Client: The target is an ABM domain-containing protein from Alphaproteobacteria: MTRPQTDGYVVVVEFLVRGDLLNQFREAMMENAATSLRDEPGCSVFDVCQDSEQPERIHLYEVYGSRADFDFHLKSAHFLSFNEASQPWVLEKKVQTFERIAAPSGGH

The starting design is an 84-residue minibinder: NLIEDVFNKLEELEEAVEAFAGRSEDRRKIRMLRKMAREFKKLAETIVRKRNNTSSEEEKAMREERLRTVLSAVSELIENIRAQ

Backbone model:
């Protein structure tokens, strides 16, 4: 019996941030992203992007080895600290998750 | 009570980390675990300080849920450390 293989667990997050708190949010998010990449063996990508026309919209592209690796991230001290600090800064948050089927070479 | 439970569990985490440090030569992982323990303690202290300053029942309930999340996360970390 053969089970499908996946090539990572992808998490896409969009934030709408209060404009007067955007600098604080970006600083905290950069620290959270750097710490995740440094301290989580299961986190291989953590891109932080800003919408070029709506700077209050911040988009994350995260890749983990598995769903369990993402669960570890959600219980990490650095994520929980970010979540606690940033909650009053965030107006909207949307989270989507995907199983990554392929990551063909040749991008960037 | 919940606050007491959280800080008792944080003490247990410190003990688990130091027991791991005594049986492991992985210095990078030891540093990481000690850092996580300190960060969890700072987070719990921050949540407690905010709770003491709030007047809203809604905000109190949300802060208590955050403390329960910390308690759960710390408990799972301890289990993971002890399994190694």
């Amino acid at each position: 019996m053969t089970r499908p293989q996946t090539d990572g667990y992808v998490v896409v997050v969009e934030f709408l941030v209060r404009g007067d708190l955007l600098n604080q949010f970006r600083e905290a998010m950069m620290e959270n992203a750097a710490t995740s990449l440094r301290d989580e063996p299961g986190c291989s990508v953590f891109d932080v992007c800003q919408d070029s026309e709506q700077p209050e919209r911040i988009h994350l592209y995260e890749v983990y080895g598995s769903r369990a690796d993402f669960d570890f991230h959600l219980k990490s001290a650095h994520f929980l600290s970010f979540n606690e600090a940033s909650q009053p800064w965030v107006l909207e948050k949307k989270v989507q998750t995907f199983e990554r089927i392929a990551a063909p070479s040749g991008g960037h | 009570n919940l606050i007491e439970d959280v800080f008792n569990k944080l003490e247990e985490l410190e003990e688990a980390v130091e027991a791991f440090a005594g049986r492991s030569e992985d210095r990078r992982k030891i540093r990481m675990l000690r850092k996580m323990a300190r960060e969890f303690k700072k987070l719990a202290e921050t949540i407690v300080r905010k709770r003491n300053n709030t007047s809203s029942e809604e905000e109190k309930a949300m802060r208590e849920e955050r403390l329960r999340t910390v308690l759960s996360a710390v408990s799972e970390l301890i289990e993971n450390i002890r399994a190694q």

Consultant: All structures and binding effects discussed here come from computation, not measurement.

Client: The first step is E39N in the binder. Is it predicted to be affinity-enhancing, affinity-reducing or neutral?

Consultant: Neutral. E39, on the binder's helix 2, only grazes the target's A77 and H78, and the shorter, uncharged asparagine still brushes A77. With so little contact, there seems little to lose. The starting design remains the parent, the best design so far, on which each step builds.

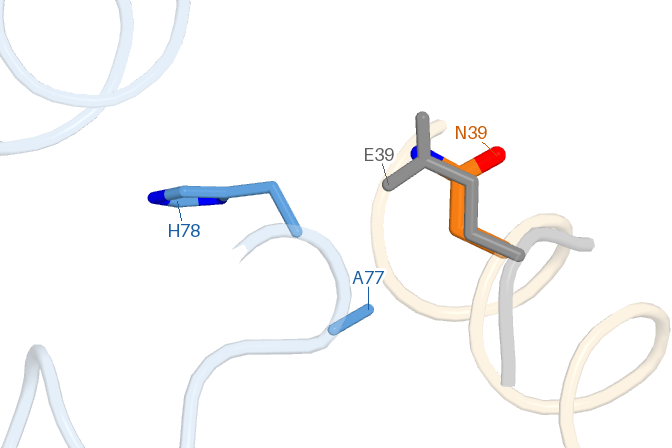
E39N near target A77 and H78, with the old side chain gray, the new one orange and target residues blue. In every panel, a dashed line is a polar contact in that particular model; the text counts only contacts that most of the models share.

Client: Does R63Y reduce the binder's predicted affinity?

Consultant: No, it raises it. R63, on the binder's helix 3, has no stable contact with the target, and tyrosine only just reaches the target's E84. So faint a contact does not explain the gain. R63Y is carried forward in the new parent.

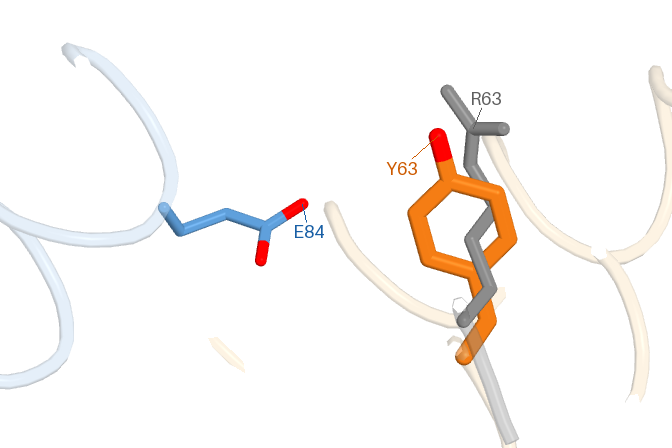
R63Y, shown with target E84.

Client: Is modelled binding lower or higher after E76D?

Consultant: Neither; essentially the same. The binder's E76, on helix 3, lies against the target's K75 and forms a salt bridge with it. Aspartate, one carbon shorter, gives up the packing but keeps the bridge, which suggests that the negative charge matters more than the length. The parent keeps E76.

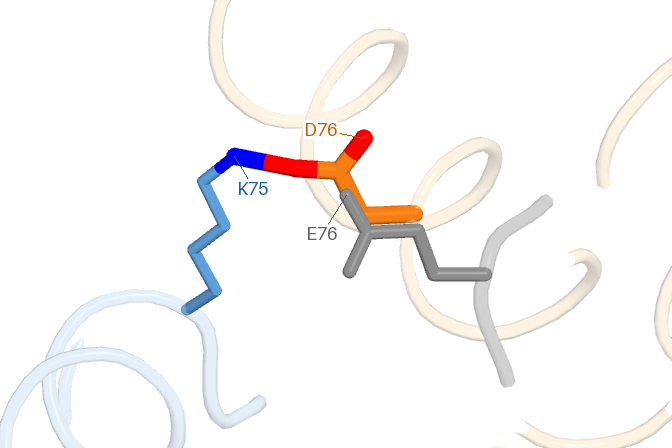
E76D beside target K75.

Client: How would you classify the predicted effect of K50R?

Consultant: Affinity-reducing. K50, on the binder's helix 2, makes a salt bridge with the target's E84. Arginine keeps that bridge and adds a hydrogen bond to the backbone of E84, so the contacts do not account for the decline. An extra bond is no guarantee of a better design, and K50 stays.

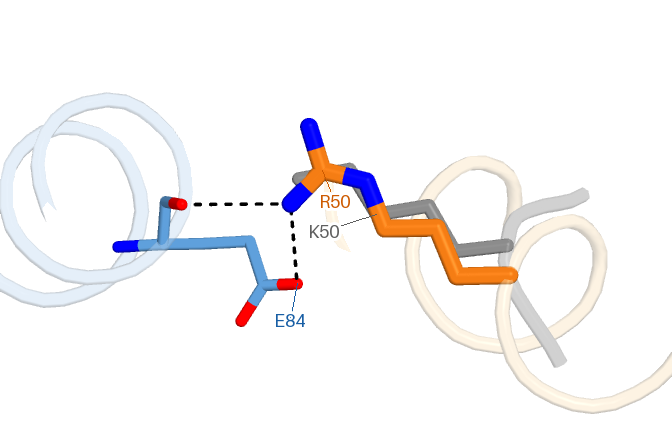
K50R beside target E84.

Client: Does E76R reduce the computed affinity?

Consultant: Yes, sharply. The binder's glutamate pairs with the target's positively charged K75, whereas with arginine the binder has no reliable placement on the target. The likely cause is that reversing the charge turns attraction into repulsion, which fits the tolerance for aspartate here. The substitution is dropped.

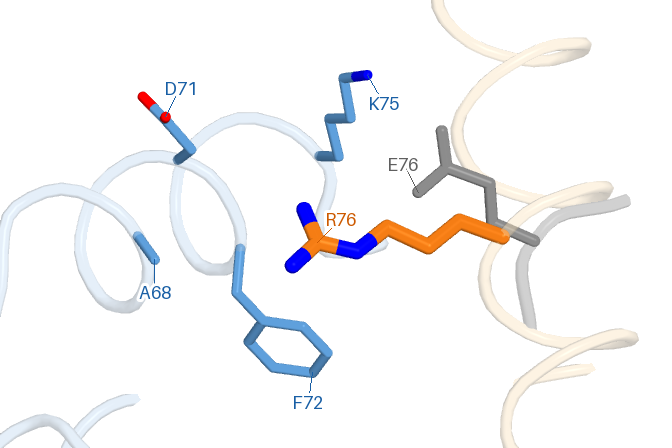
E76R with target A68, D71, F72 and K75.

Client: After A73Y, is binding expected to be lower or higher?

Consultant: Lower. The binder's A73, on helix 3, rests against the target's K75. Tyrosine keeps that contact and also reaches the target's L80. Its large ring may be awkward to accommodate where a methyl group lets the helix sit close, outweighing the added contact. The parent keeps alanine.

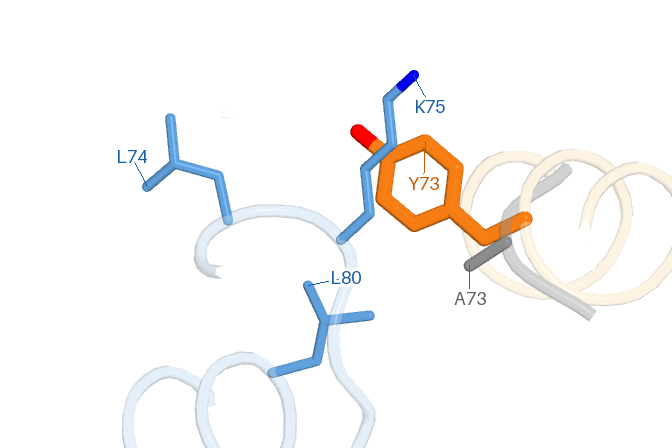
A73Y with target L74, K75 and L80.

Client: Do the predictions class L43H as enhancing, reducing or neutral?

Consultant: Reducing. L43, on the binder's helix 2, nestles against the target's L80, S81 and E84, and histidine retains only L80 and S81. The binder's I47 and K50 also lose their hold on E84, although its K35 gains packing against the target's D39. A flat, polar ring seems a poor replacement for leucine, with effects that spread along the helix. L43 stays.

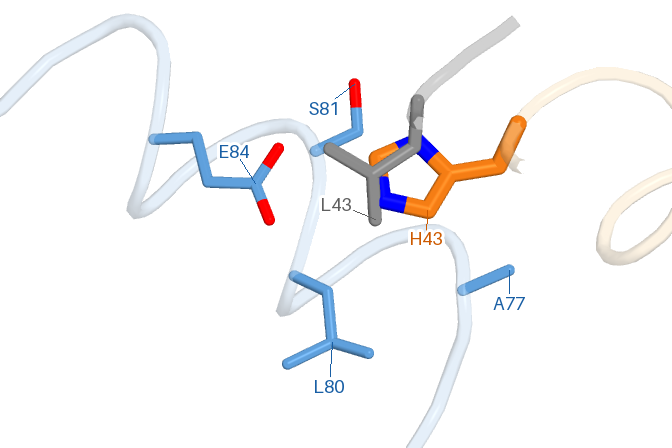
L43H among target A77, L80, S81 and E84.

Client: Does E39W reduce predicted affinity?

Consultant: Yes, by a wide margin. In this parent, the binder's E39 lightly touches the target's A77, H78 and S81. With tryptophan, no dependable bound arrangement emerges. Since the smaller asparagine is tolerated, bulk is a plausible cause: a position with little contact can still have little room. E39 is retained.

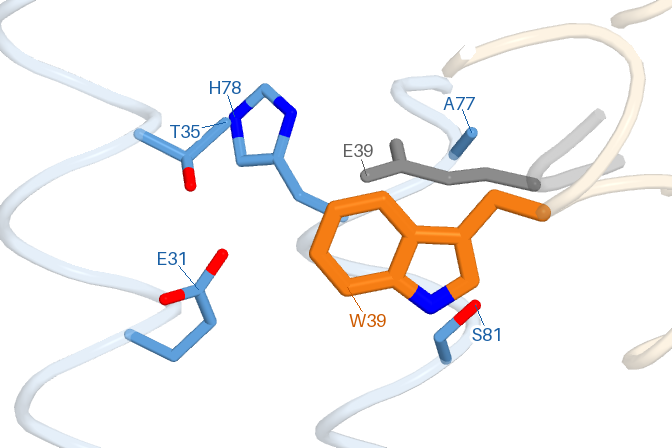
E39W with target E31, T35, A77, H78 and S81.

Client: Is computed binding lower or higher with L43Q?

Consultant: Much lower. The binder's leucine sits against the target's L80, S81 and E84, but the glutamine variant cannot be placed with confidence, so its contacts are unknown. Taken with histidine, this suggests that the position needs a nonpolar side chain to cover the target's L80. The parent is unchanged.

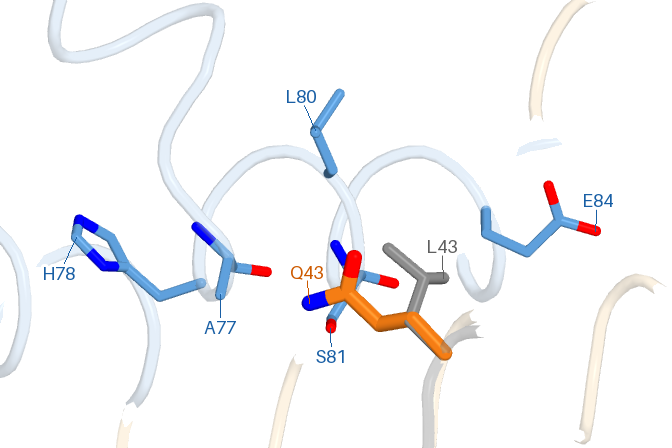
L43Q laid onto the parent's pose, with target A77, H78, L80, S81 and E84.

Client: Which class does K50N fall into?

Consultant: Affinity-reducing, by prediction. The binder's lysine forms a salt bridge with the target's E84, and the shorter, neutral asparagine offers a hydrogen bond in its place. Losing the charge pair probably costs something, but arginine also falls short, so lysine's shape or flexibility may matter too. K50 stays.

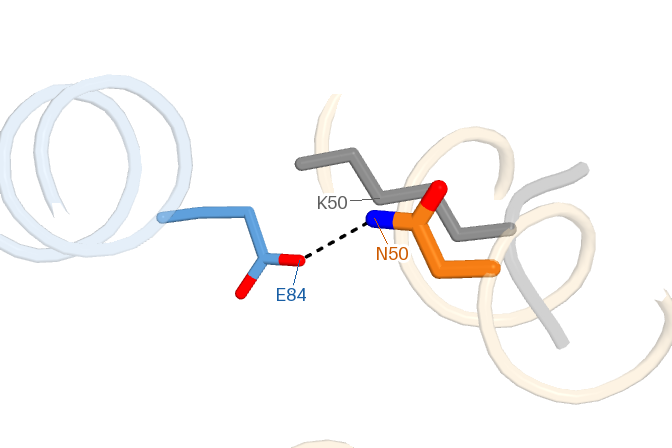
K50N beside target E84.

Client: Does I47Y lower the modelled affinity?

Consultant: Yes, it lowers it. The binder's I47, on helix 2, leans on the target's E84. Tyrosine does too, and adds a hydrogen bond to it. However, the binder's L43 loses its packing against E84, and its R66 loses a hydrogen bond to the target's Q87. The larger ring appears to gain its bond at its neighbours' expense, and the parent keeps I47.

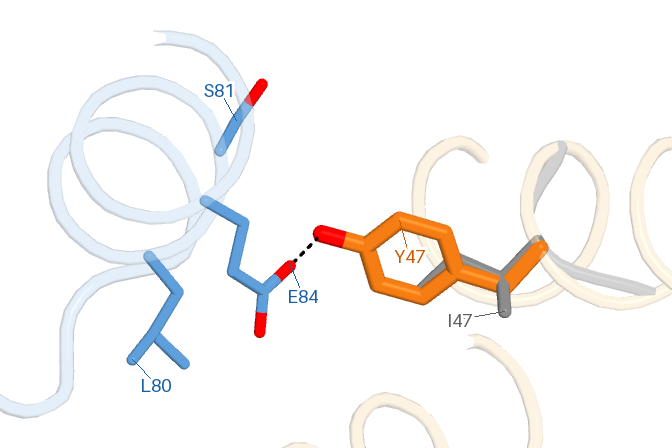
I47Y with target L80, S81 and E84, the old binder laid onto the new pose.

Client: Is predicted binding lower or higher after E39P?

Consultant: Lower. Proline settles against the target's A77, where glutamate only skims A77, H78 and S81, but the binder's M32 loses contact with the target's D39. Proline lacks the backbone hydrogen that a helix uses for bonding, so it may distort the binder's helix 2. It is not kept.

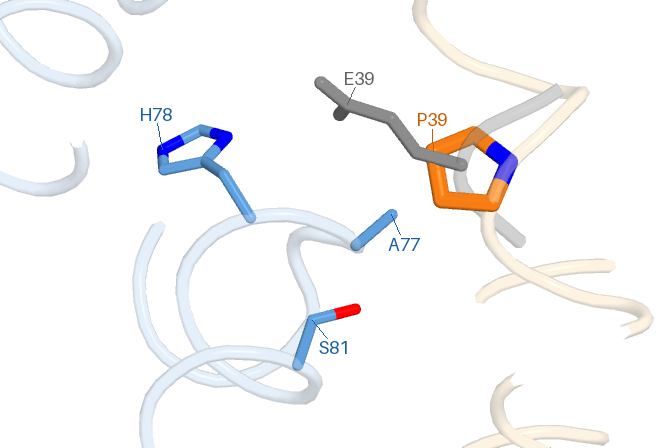
E39P near target A77, H78 and S81.

Client: Classify K35R by its expected effect on affinity.

Consultant: Affinity-enhancing. In the parent, K35 on helix 2 sits near the target's R38, another positive charge. Arginine has the same neighbour, but packs against it and forms a salt bridge with the target's D39. Its longer reach and broad charged group plausibly let it find the acid and offset the repulsion. K35R joins R63Y in the parent.

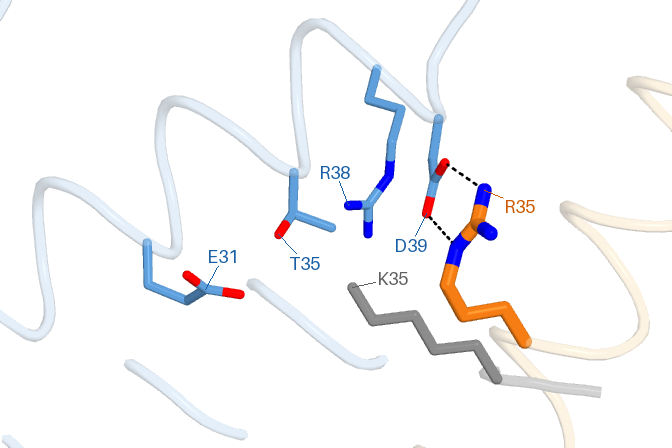
K35R with target E31, T35, R38 and D39.

Client: Does F40D reduce the binder's computed affinity?

Consultant: Yes, greatly. F40, on the binder's helix 2, covers the target's loop residue S76 and the adjoining helical A77. With aspartate, the binder's position on the target becomes uncertain. The substitution removes a broad nonpolar surface and introduces a charge that is costly to bury, and either could be responsible. F40 stays.

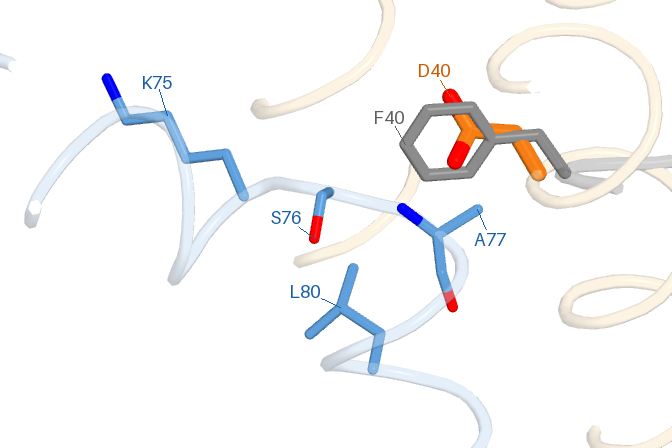
F40D with target K75, S76, A77 and L80.

Client: Does modelled binding come out lower or higher with L77Q?

Consultant: Higher. The binder's L77, on helix 3, hardly reaches the target's F72, while glutamine lies against it. Elsewhere, the binder's E39 now packs against the target's A77 and S81 and hydrogen-bonds to S81, although its R35 stops packing against the target's R38. The longer side chain may help both directly and by subtly reseating the binder. The parent becomes K35R+R63Y+L77Q.

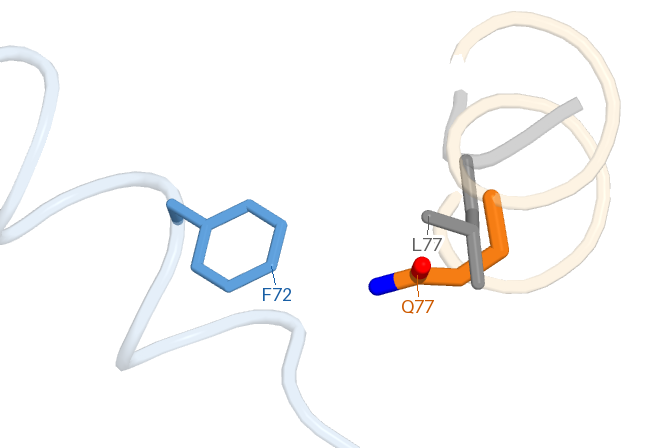
L77Q beside target F72.

Client: Is R28K predicted to be enhancing, reducing or neutral?

Consultant: Neutral. R28, on the binder's helix 2, makes only glancing contact with the target's R38, and lysine makes no lasting contact at all. The charge is preserved and the position seems peripheral, which would explain the indifference. The parent keeps R28.

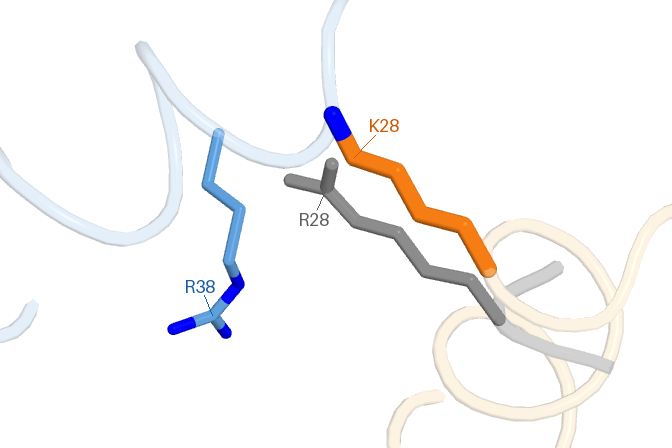
R28K near target R38.

Client: Does A73T reduce the expected affinity?

Consultant: Yes, severely. Threonine rests against the target's K75 just as alanine does, but the binder's E39 loses its packing against the target's A77 and S81, along with the hydrogen bond to S81. The binder's R35 regains packing against the target's R38, and its K50 bonds to the backbone of the target's E84, without making up the loss. Given the tyrosine result, I infer a tight fit, where even a small branched side chain shifts the binder. A73 stays.

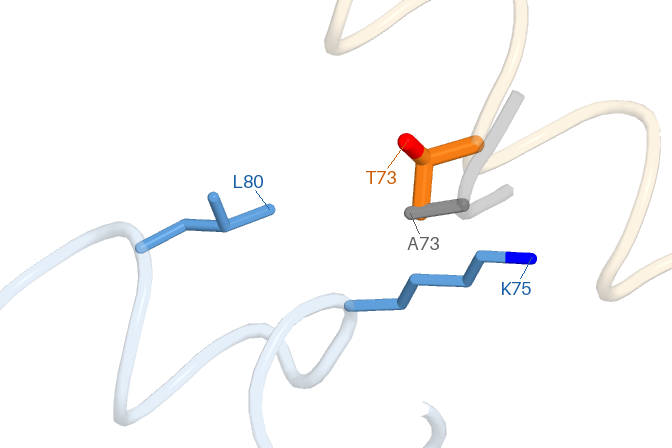
A73T with target K75 and L80.

Client: Which design ranks best overall?

Consultant: K35R+R63Y+L77Q, which is predicted to bind far better than the start and has a confidently modelled interface. Its sequence is: NLIEDVFNKLEELEEAVEAFAGRSEDRRKIRMLRRMAREFKKLAETIVRKRNNTSSEEEKAMYEERLRTVLSAVSEQIENIRAQ

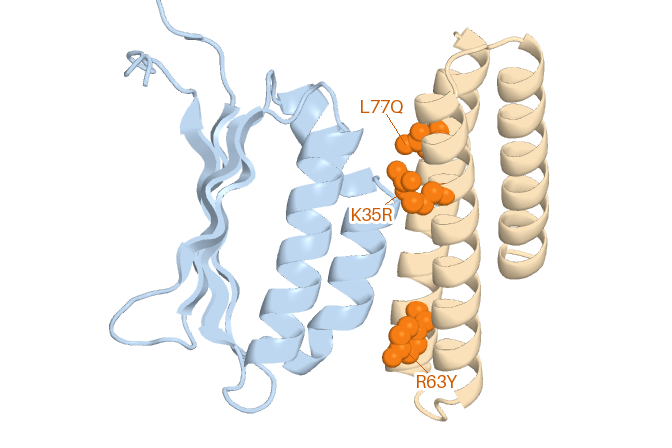
The whole final complex, with the target pale blue, the binder pale orange and the side chains that differ from the start as orange spheres.

Client: What does this target want from a binder?

Consultant: The predictions favor a nonpolar centre flanked by matched charges. On the binder's helix 2, F40 covers the target's S76 and A77, L43 meets its L80 and E84, and I47 also rests on E84. Around them, the binder's K50 and R66 pair with the target's E84, with lysine preferred at 50. Arginine at binder position 35 pairs with the target's D39, which the binder's M32 also contacts, and either acidic residue at binder position 76 pairs with the target's K75.

On the binder's helix 3, they also favor a small alanine at 73, glutamine at 77 against the target's F72, and tyrosine at 63, though the contacts leave that last preference unexplained. In the best design, the binder's E39 adds a hydrogen bond to the target's S81.

In the binder, they disfavor polar or charged replacements at 40 and 43, a positive charge at 76, larger side chains at 47 and 73, and tryptophan or proline at 39. Several variants gain a local contact while losing others and rank lower, so each substitution is best judged across the whole interface.